The binder covers a patch of its target, a bacterial JAB domain-containing protein, formed by two helices and the loops beside them. The helices display mostly hydrophobic side chains, and several acidic residues lie around them. The binder is a nanobody, which meets this surface with its three CDR loops and part of its framework. All structures and binding changes described here are computational predictions, not measurements.

Target sequence: MKDLFDYYEGEQERCGLIIDGAIFETPNVHPDPKEGFEIDAADVVRYIDQIEGIWHTHPGASSVLSGADKAYMEMWPDVSHFIVGLEGITEYKVENGVVLDANHIPR

Starting nanobody: DVQLQESGGGLVQAGGSLRLSCAASGSLSDFYHVGWWRQAPGKEREFVARIIVGIISALADSVKGRFTISIDSAENTLALQMNRLKPEDTAVYYCFAEKYRFYWGQGTQVTVSS

The predicted pose of the binder on its target:
């Protein structure tokens, strides 16, 4: 997942999916993309059975999850979650309803 | 901008059933995610169940096989059928909807006595 660093650029959050081990960027359809992300429902439905992970970037900030990130991850308990920040990439997983730090890749 | 109203909570004995409903001020099909969270006294809010775009459901491990989530398109309501209730299911249950941001209801109390 080190290749997620290639997506850490610009002033807006970027986001996407992990499908068959590959990074797949989706347009951030959030109306305020500097402050949040949303993956288009069409992409979610199209790839639903293939999604292994969901990722997004934190422009100018760390890879620590926000309260909104935590709520989003809790809705997706069966996938890996990646946040790309200034210091590195943090992987989160949901185990027994609890969001946990699963791995960290320093920059 | 979006209003959510839960109903159907109450007091029930362990092993019993309840059906919660959530009415929305807009069409539930306009949201990406709709579902239920709950919060027991002294605990953080925890996920219970959700549906993506009216089609794809997921439930928390602690309620799988006991709870069912569904949408009634004709009534535009989200339902949570709760069977074989346990005292640890006692909580305030919140309806939620998500598209670009989270919208929450005011909650309905479910109390399961032993």
């Amino acid at each position: 997942m080190k290749d997620l660093f290639d997506y850490y650029e610009g002033e807006q959050e970027r986001c996407g999916l992990i499908i068959d081990g590959a990074i797949f960027e989706t347009p951030n359809v959030h109306p305020d993309p500097k402050e949040g992300f949303e993956i288009d429902a069409a992409d979610v439905v199209r790839y639903i059975d293939q999604i292994e992970g969901i990722w997004h970037t934190h422009p100018g900030a760390s890879s620590v999850l926000s309260g909104a990130d935590k709520a989003y991850m809790e809705m997706w308990p069966d996938v890996s979650h990646f946040i790309v920040g200034l210091e590195g990439i943090t992987e989160y997983k949901v185990e027994n309803g609890v969001v946990l730090d699963a791995n960290h890749i320093p920059r | 901008d979006v209003q959510l109203q839960e109903s159907g909570g109450g007091l029930v004995q362990a092993g019993g059933s309840l059906r919660l409903s959530c009415a929305a001020s807009g069409s539930l099909s306009d949201f990406y995610h709709v579902g239920w969270w709950r919060q027991a006294p002294g605990k953080e809010r925890e996920f219970v169940a959700r549906i993506i775009v009216g089609i794809i459901s997921a439930l928390a491990d602690s309620v799988k096989g006991r709870f069912t989530i569904s949408i009634d398109s004709a009534e535009n309501t989200l339902a949570l059928q709760m069977n074989r209730l346990k005292p640890e299911d006692t909580a305030v249950y919140y309806c939620f909807a998500e598209k670009y941001r989270f919208y929450w209801g005011q909650g309905t109390q479910v109390t399961v006595s032993s």

Residues are numbered sequentially along each chain, not by an antibody scheme. At the start, the target helix carrying Ala71, Glu74 and Met75 lies against the nanobody's His33, Trp37, Phe47, Arg50, Phe96 and Phe102. CDR2 reaches target Val44, Ile48 and Trp76, CDR1 covers Glu38, Asp40 and Ala41, and CDR3 extends to the loop from Val29 to Pro31. Each candidate is made from and compared with the baseline, the best design so far.

The first candidate combines Y32F in CDR1 with S57P in CDR2 and is predicted to bind much more tightly. Without the hydroxyl, the ring at 32 still rests on target Glu38, Asp40 and Ala41. Position 57 has no lasting contact before or after, although proline may stiffen its loop. Elsewhere, binder Arg45 gains a salt bridge to target Glu74, while binder Glu98 and Phe102 reach target Met75 and Tyr72, respectively. Neither edit can be credited alone, and both enter the baseline.

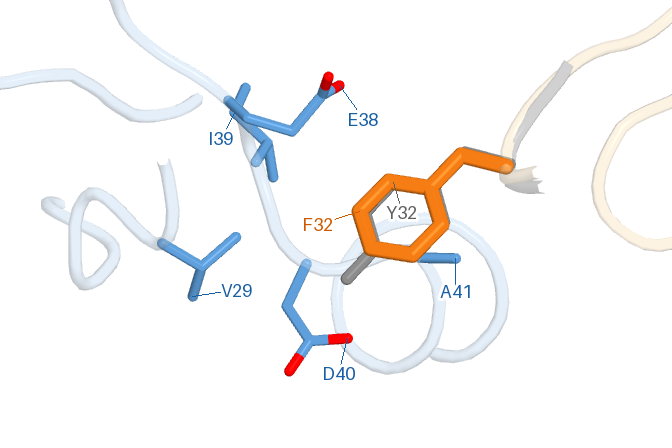
Y32F beside target Val29, Glu38, Asp40 and Ala41, with the old side chain gray, the new one orange and target residues blue. Here and below, any dashes link polar atoms that lie close in one sampled model; a bond that most other predictions lack is treated as absent in the text.

With Y100S in CDR3, the nanobody is predicted to bind much more weakly. Tyr100 lies across target Val29, His30, Pro31 and Glu38, and its backbone hydrogen-bonds to His30 and Glu38. The serine candidate cannot be placed reliably on the target. Serine has the same backbone groups, which suggests that the large ring is needed to cover the loop and hold those groups in position.

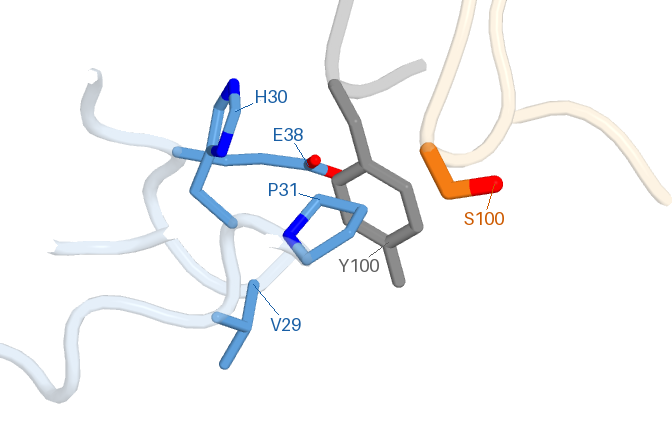
Y100S with target Val29, His30, Pro31 and Glu38.

F102L, also in CDR3, gives a candidate predicted to bind far more weakly. Phe102 sits against Ala71, Tyr72 and Met75 on the target helix, whereas leucine yields no dependable model of the complex. Both side chains are hydrophobic, so the size and flat shape of the ring probably matter.

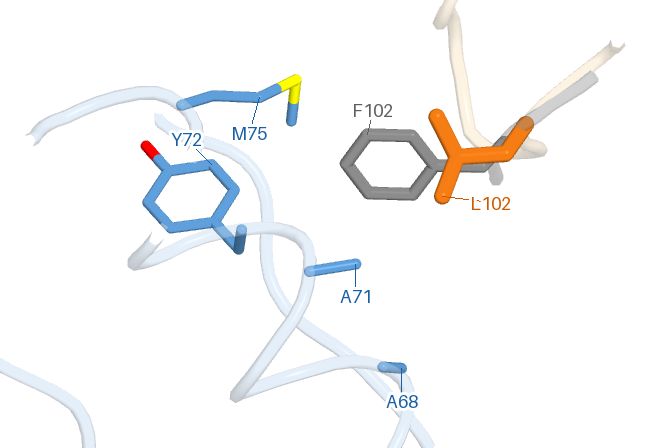
F102L with target Ala68, Ala71, Tyr72 and Met75.

The candidate carrying the CDR3 edit E98Y is predicted to bind much more weakly. Binder Glu98 touches target Met75 and lies near target Glu38, a pairing of negative charges that would normally be unfavorable. Tyrosine removes that pairing, yet the binding arrangement becomes uncertain. Its bulk may be hard to accommodate, but there are no reliable new contacts to confirm this.

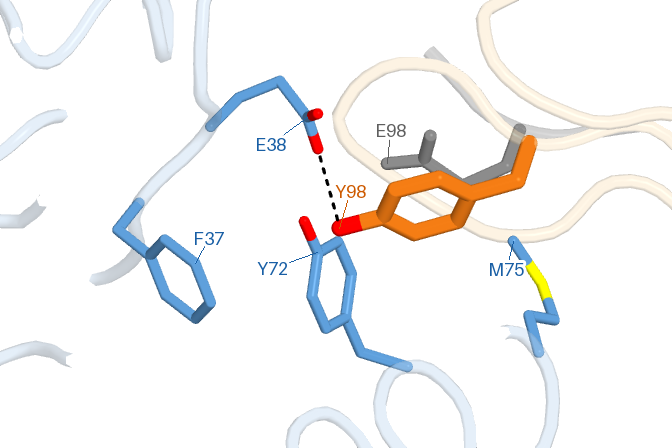
E98Y with target Phe37, Glu38, Tyr72 and Met75.

I56V shortens a CDR2 side chain, and the candidate is predicted to bind far more weakly. Ile56 touches target Val45 and Ile48, while valine here keeps only Ile48. The binder also loses the Arg45 salt bridge, Glu98's contact with target Met75 and Tyr100's with target Val29, though His33 gains a hydrogen bond to target Trp76. Removing one methyl group may therefore alter how the wider interface settles.

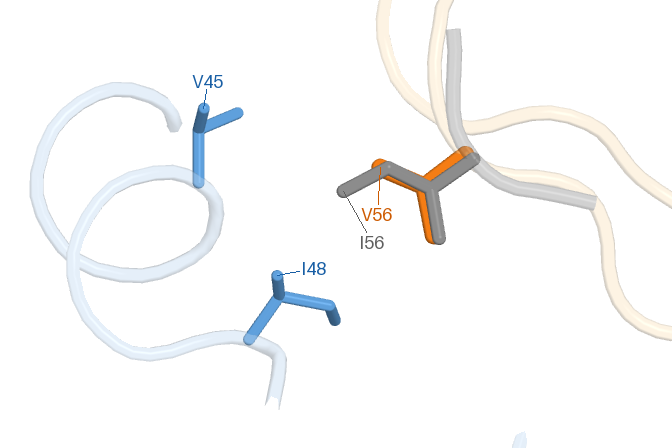
I56V with target Val45 and Ile48.

After R50W in CDR2, the nanobody is predicted to bind much more weakly. Arg50 lies against target Met75 and hydrogen-bonds to its backbone, a task suited to a flexible chain with a donor at its tip. No trustworthy placement emerges with tryptophan, whose broad, rigid ring plausibly fits this space poorly.

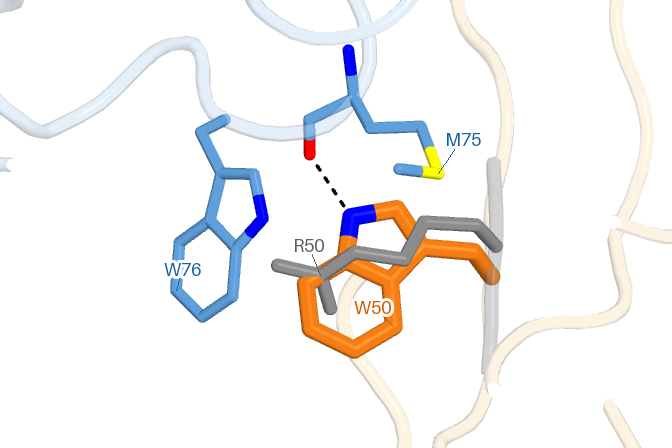
R50W with target Met75 and Trp76.

A58Y, another CDR2 edit, produces a candidate predicted to bind more tightly. Alanine makes no persistent contact with the target, but tyrosine reaches its Trp76 and Pro77. Aromatic rings pack well against both tryptophan and proline, so the gain likely comes from covering more of this nonpolar surface. Tyr58 joins the baseline.

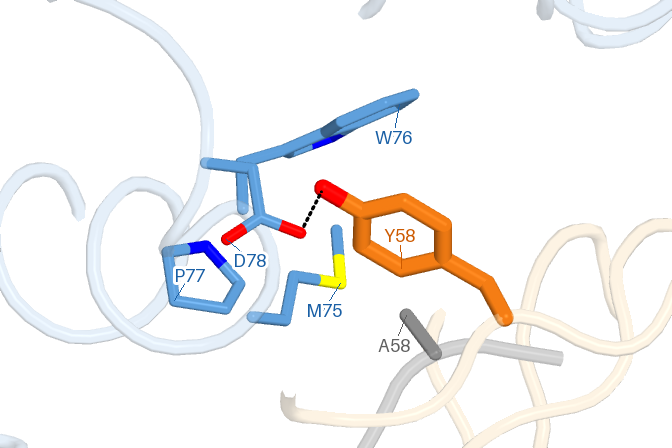
A58Y with target Met75, Trp76, Pro77 and Asp78.

The candidate with V53G in CDR2 is predicted to bind more tightly. Position 53 only grazes target Ala41 and Val45, whether it holds valine or glycine. The differences lie elsewhere: binder Phe32 gains packing against target Val29 and Asp40, and binder Glu44 no longer sits near the like-charged target Glu74. Glycine's backbone freedom may let the neighboring loops settle better. The edit is carried forward.

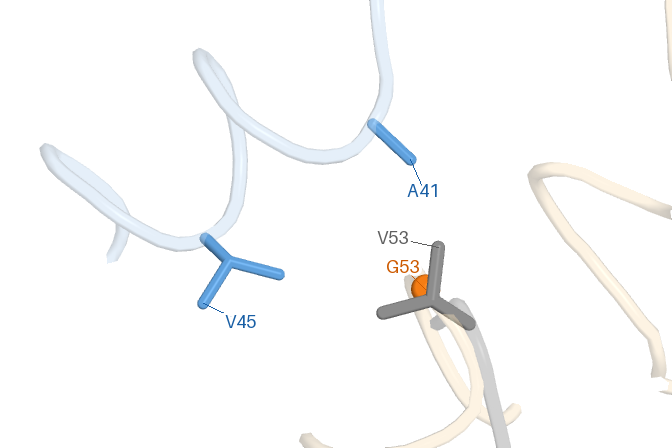
V53G with target Ala41 and Val45.

Pairing R50Y with the CDR3 edit F96R gives a nanobody predicted to bind far more weakly. In the baseline, both positions touch target Met75, and Arg50 now also reaches Trp76. The candidate's position on the target is unresolved. Placing a charge where a phenyl ring meets methionine could be costly, but the effects of the two edits cannot be separated.

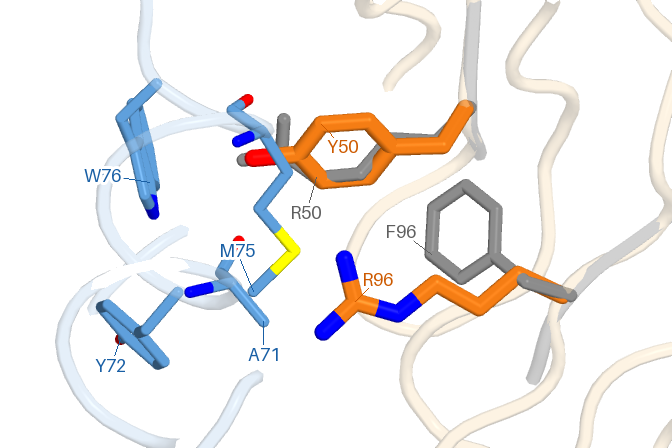
R50Y and F96R, overlaid on the earlier design's pose, with target Ala71, Tyr72, Met75 and Trp76.

With R50K, the candidate is predicted to bind about as tightly as the baseline. Lysine preserves both the packing on target Met75 and the hydrogen bond to its backbone. It gives up target Trp76, which binder His33 and Ile52 now touch, and binder Glu44 again approaches target Glu74. A long, flexible, positively charged donor thus appears sufficient at 50. With no clear gain, the baseline keeps arginine.

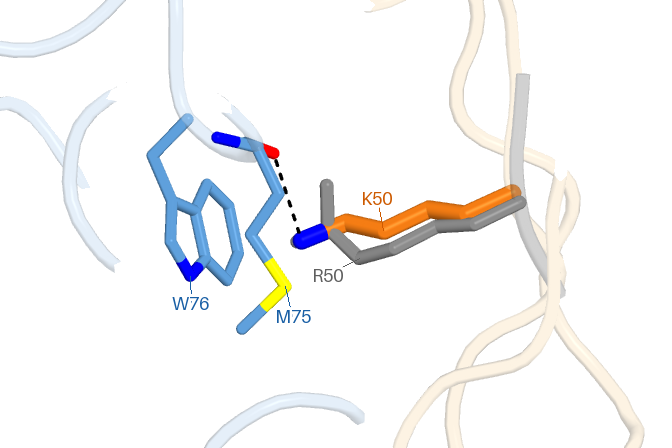
R50K with target Met75 and Trp76.

The candidate combining R50L and Y100L is predicted to bind much more weakly. Leucine's side chain cannot supply Arg50's hydrogen bond to the target Met75 backbone, and it offers less surface than Tyr100 to the target loop around His30. Either loss could contribute, and the modelled complex is too uncertain to show what the leucines do.

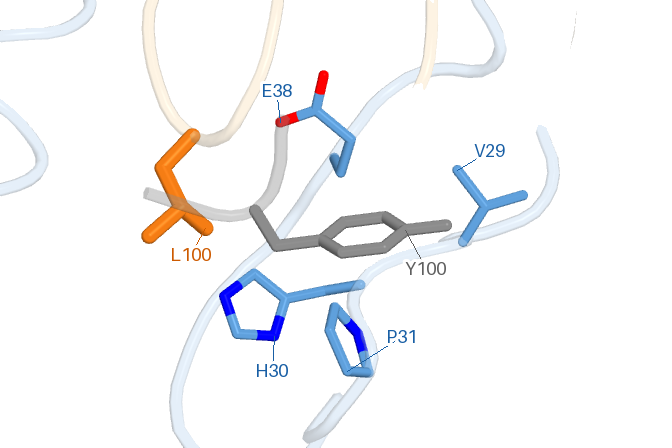
Y100L with target Val29, His30, Pro31 and Glu38.

When R50V accompanies F102K, the nanobody is predicted to bind far more weakly. Valine is short and has no side-chain donor for the target Met75 backbone, while lysine brings a charge to the spot where Phe102 covers target Ala71, Tyr72 and Met75. Both are plausible liabilities, but no credible bound structure is available to distinguish them.

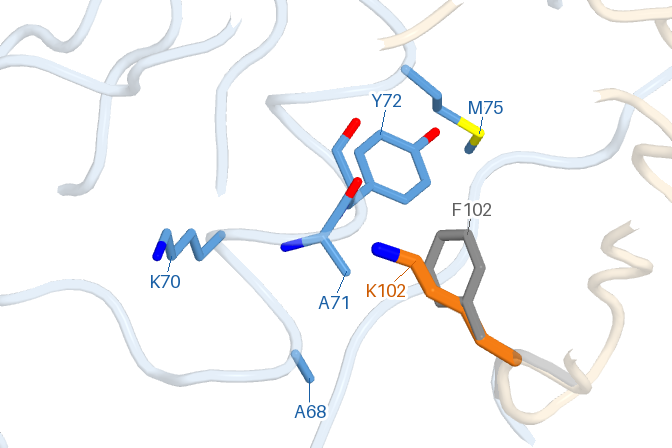
F102K, overlaid on the earlier design's pose, with target Ala68, Lys70, Ala71, Tyr72 and Met75.

Y58L together with E98Y gives a candidate predicted to bind much more weakly. Tyr98 looks locally attractive, replacing the like-charge pairing with a hydrogen bond to target Glu38 and touching Glu38, Tyr72 and Met75. However, Leu58 keeps target Trp76 without reaching Pro77, binder Phe32 and Tyr100 both leave target Val29, and Tyr100 loses its backbone hydrogen bond to His30. Since E98Y is also unfavorable alone, its new contacts may come at the expense of that neighboring loop.

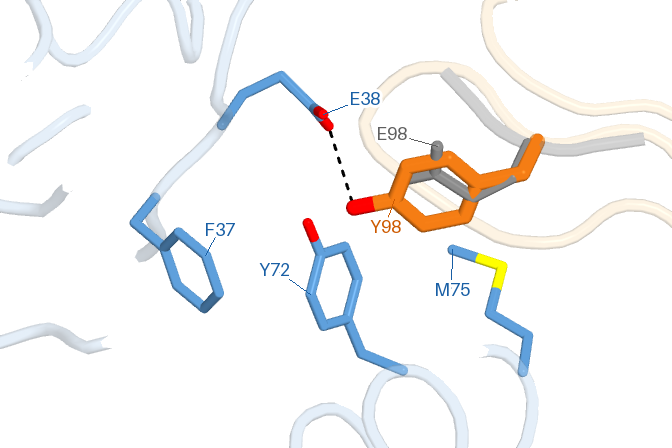
E98Y beside target Phe37, Glu38, Tyr72 and Met75.

F96Y adds a hydroxyl in CDR3, and the candidate is predicted to bind far more weakly. Either ring touches target Met75. Binder Tyr58 gains a hydrogen bond to target Asp78, while binder Glu44 and Tyr100 lose target Val98 and Val29, respectively. These modest shifts do not readily explain so large an effect; one possibility is the cost of burying a polar group in a nonpolar site.

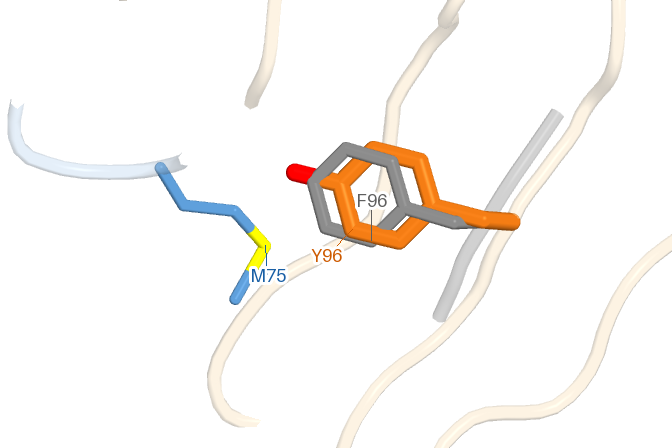
F96Y with target Met75.

With both R50Y and Y100H, the nanobody is predicted to bind much more weakly. Tyr50 retains the packing on target Met75 and the hydrogen bond to its backbone, but not the contact with Trp76. His100 touches target Pro31 and hydrogen-bonds to Glu38, leaving Val29 and His30. The nanobody shifts on the target, and its Phe32 comes away from Val29, Glu38 and Asp40. Whichever edit is responsible, keeping the bond to Met75 seems insufficient to hold the interface in place.

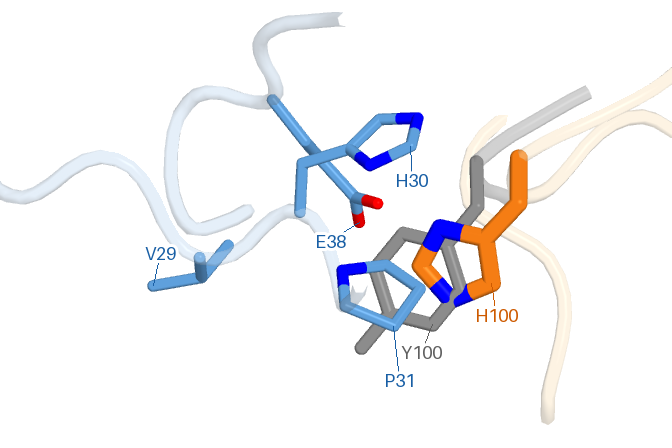
Y100H with target Val29, His30, Pro31 and Glu38.

The candidate carrying I56V and F96E is predicted to bind far more weakly. Here Val56 keeps both target Val45 and Ile48, so the shorter chain does not always forfeit a contact. Glu96 loses the phenyl ring's hold on target Met75, as might be expected of a carboxylate beside methionine, and the binder's Glu44 and Tyr100 again leave target Val98 and Val29. Because I56V alone is already unfavorable in an earlier baseline, the loss cannot be assigned to F96E.

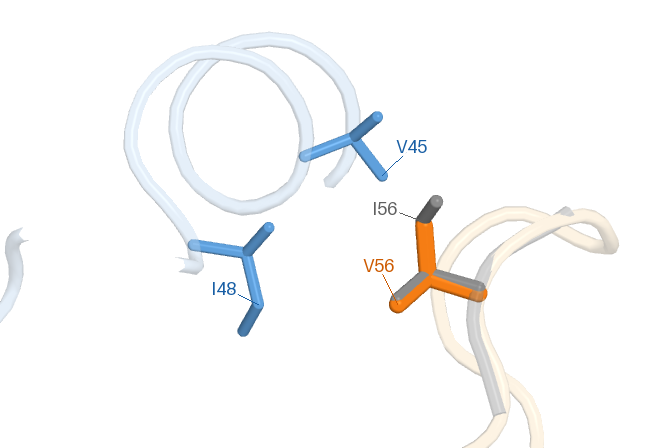
I56V beside target Val45 and Ile48.

F32L combined with E98R yields a nanobody predicted to bind much more weakly. Arg98 turns the like-charge pairing with target Glu38 into a salt bridge and touches Tyr72 and Met75. Leu32, however, keeps only target Ala41, where phenylalanine also covers Val29, Glu38 and Asp40. Binder Phe96 loses target Met75, and binder Ile52 trades target Val44 for Ile48. The lost packing may outweigh the salt bridge, although the effect of E98R alone remains unknown.

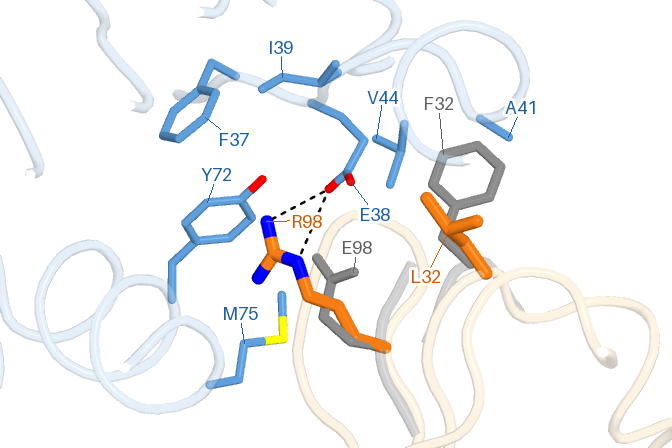
F32L and E98R with target Glu38, Ala41, Val44, Tyr72 and Met75.

After F102Y, the candidate is predicted to bind far more weakly. Phenylalanine sits firmly against target Ala71, Tyr72 and Met75, whereas tyrosine only skims them. Binder Tyr100 also loses its backbone hydrogen bond to target His30, and new polar contacts from binder Tyr58 and Lys64 to target Asp78 do not compensate. Taken with F102L, this suggests a site closely matched to a plain phenyl ring.

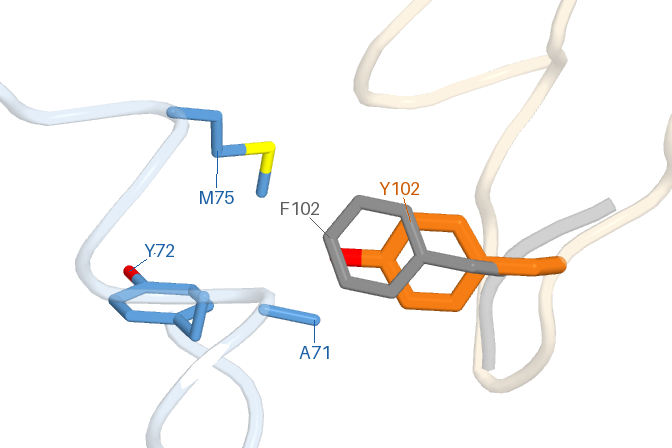
F102Y with target Ala71, Tyr72 and Met75.

The Y58W candidate is predicted to bind more weakly. Tryptophan stays on target Trp76 but exchanges Pro77 for Ile48, and binder Glu44 loses target Val98. Of the side chains tried at 58, only tyrosine spans both Trp76 and Pro77, so the placement of the ring seems to count for more than its size.

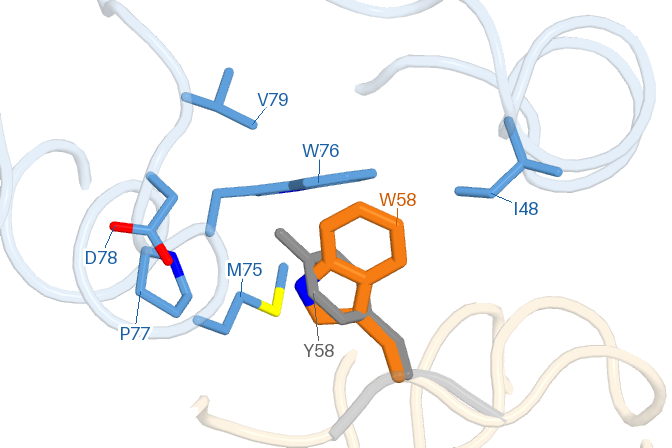
Y58W with target Ile48, Trp76, Pro77 and Asp78.

The best design is the baseline carrying Y32F, V53G, S57P and A58Y. It is predicted to bind much more tightly than the starting nanobody, and its interface is modelled with confidence.

Final nanobody: DVQLQESGGGLVQAGGSLRLSCAASGSLSDFFHVGWWRQAPGKEREFVARIIGGIIPYLADSVKGRFTISIDSAENTLALQMNRLKPEDTAVYYCFAEKYRFYWGQGTQVTVSS

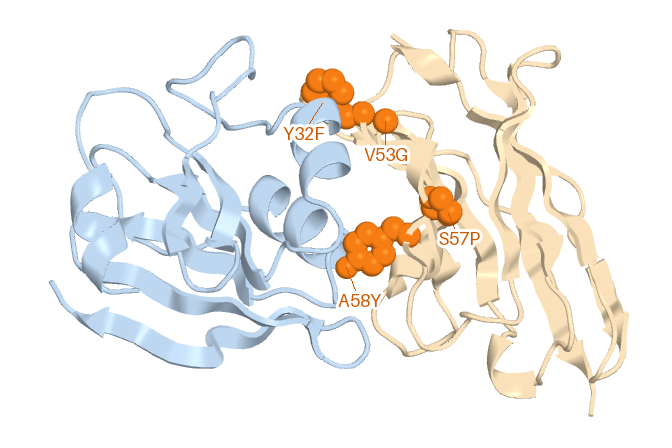
The whole final complex, with the target pale blue, the binder pale orange and the side chains that differ from the start as orange spheres.

The predictions favor a binder that surrounds target Met75 with closely fitting side chains. That means phenylalanine at binder positions 96 and 102, and a flexible, positively charged donor at 50, either arginine or lysine, to reach the Met75 backbone. Around this center, they favor Tyr100 across target Val29 to Pro31 and Glu38, Ile56 against Val45 and Ile48, and Tyr58 over Trp76 and Pro77. Binder Phe32 covers the patch around target Asp40, though its predicted benefit is seen only together with Pro57, and Gly53 appears to help indirectly.

The edits to avoid are those that shrink the side chains at 56, 100 or 102, add a hydroxyl at 96 or 102, or put tryptophan at 50 or 58. Charges at 96 and 102 also look unsuitable, although they are tested only alongside other edits. No candidate that replaces Glu98 improves the prediction, despite the nearby negative charge of target Glu38. On this surface, the predictions favor preserving the fitted nonpolar packing over adding hydrogen bonds or salt bridges that come with its loss.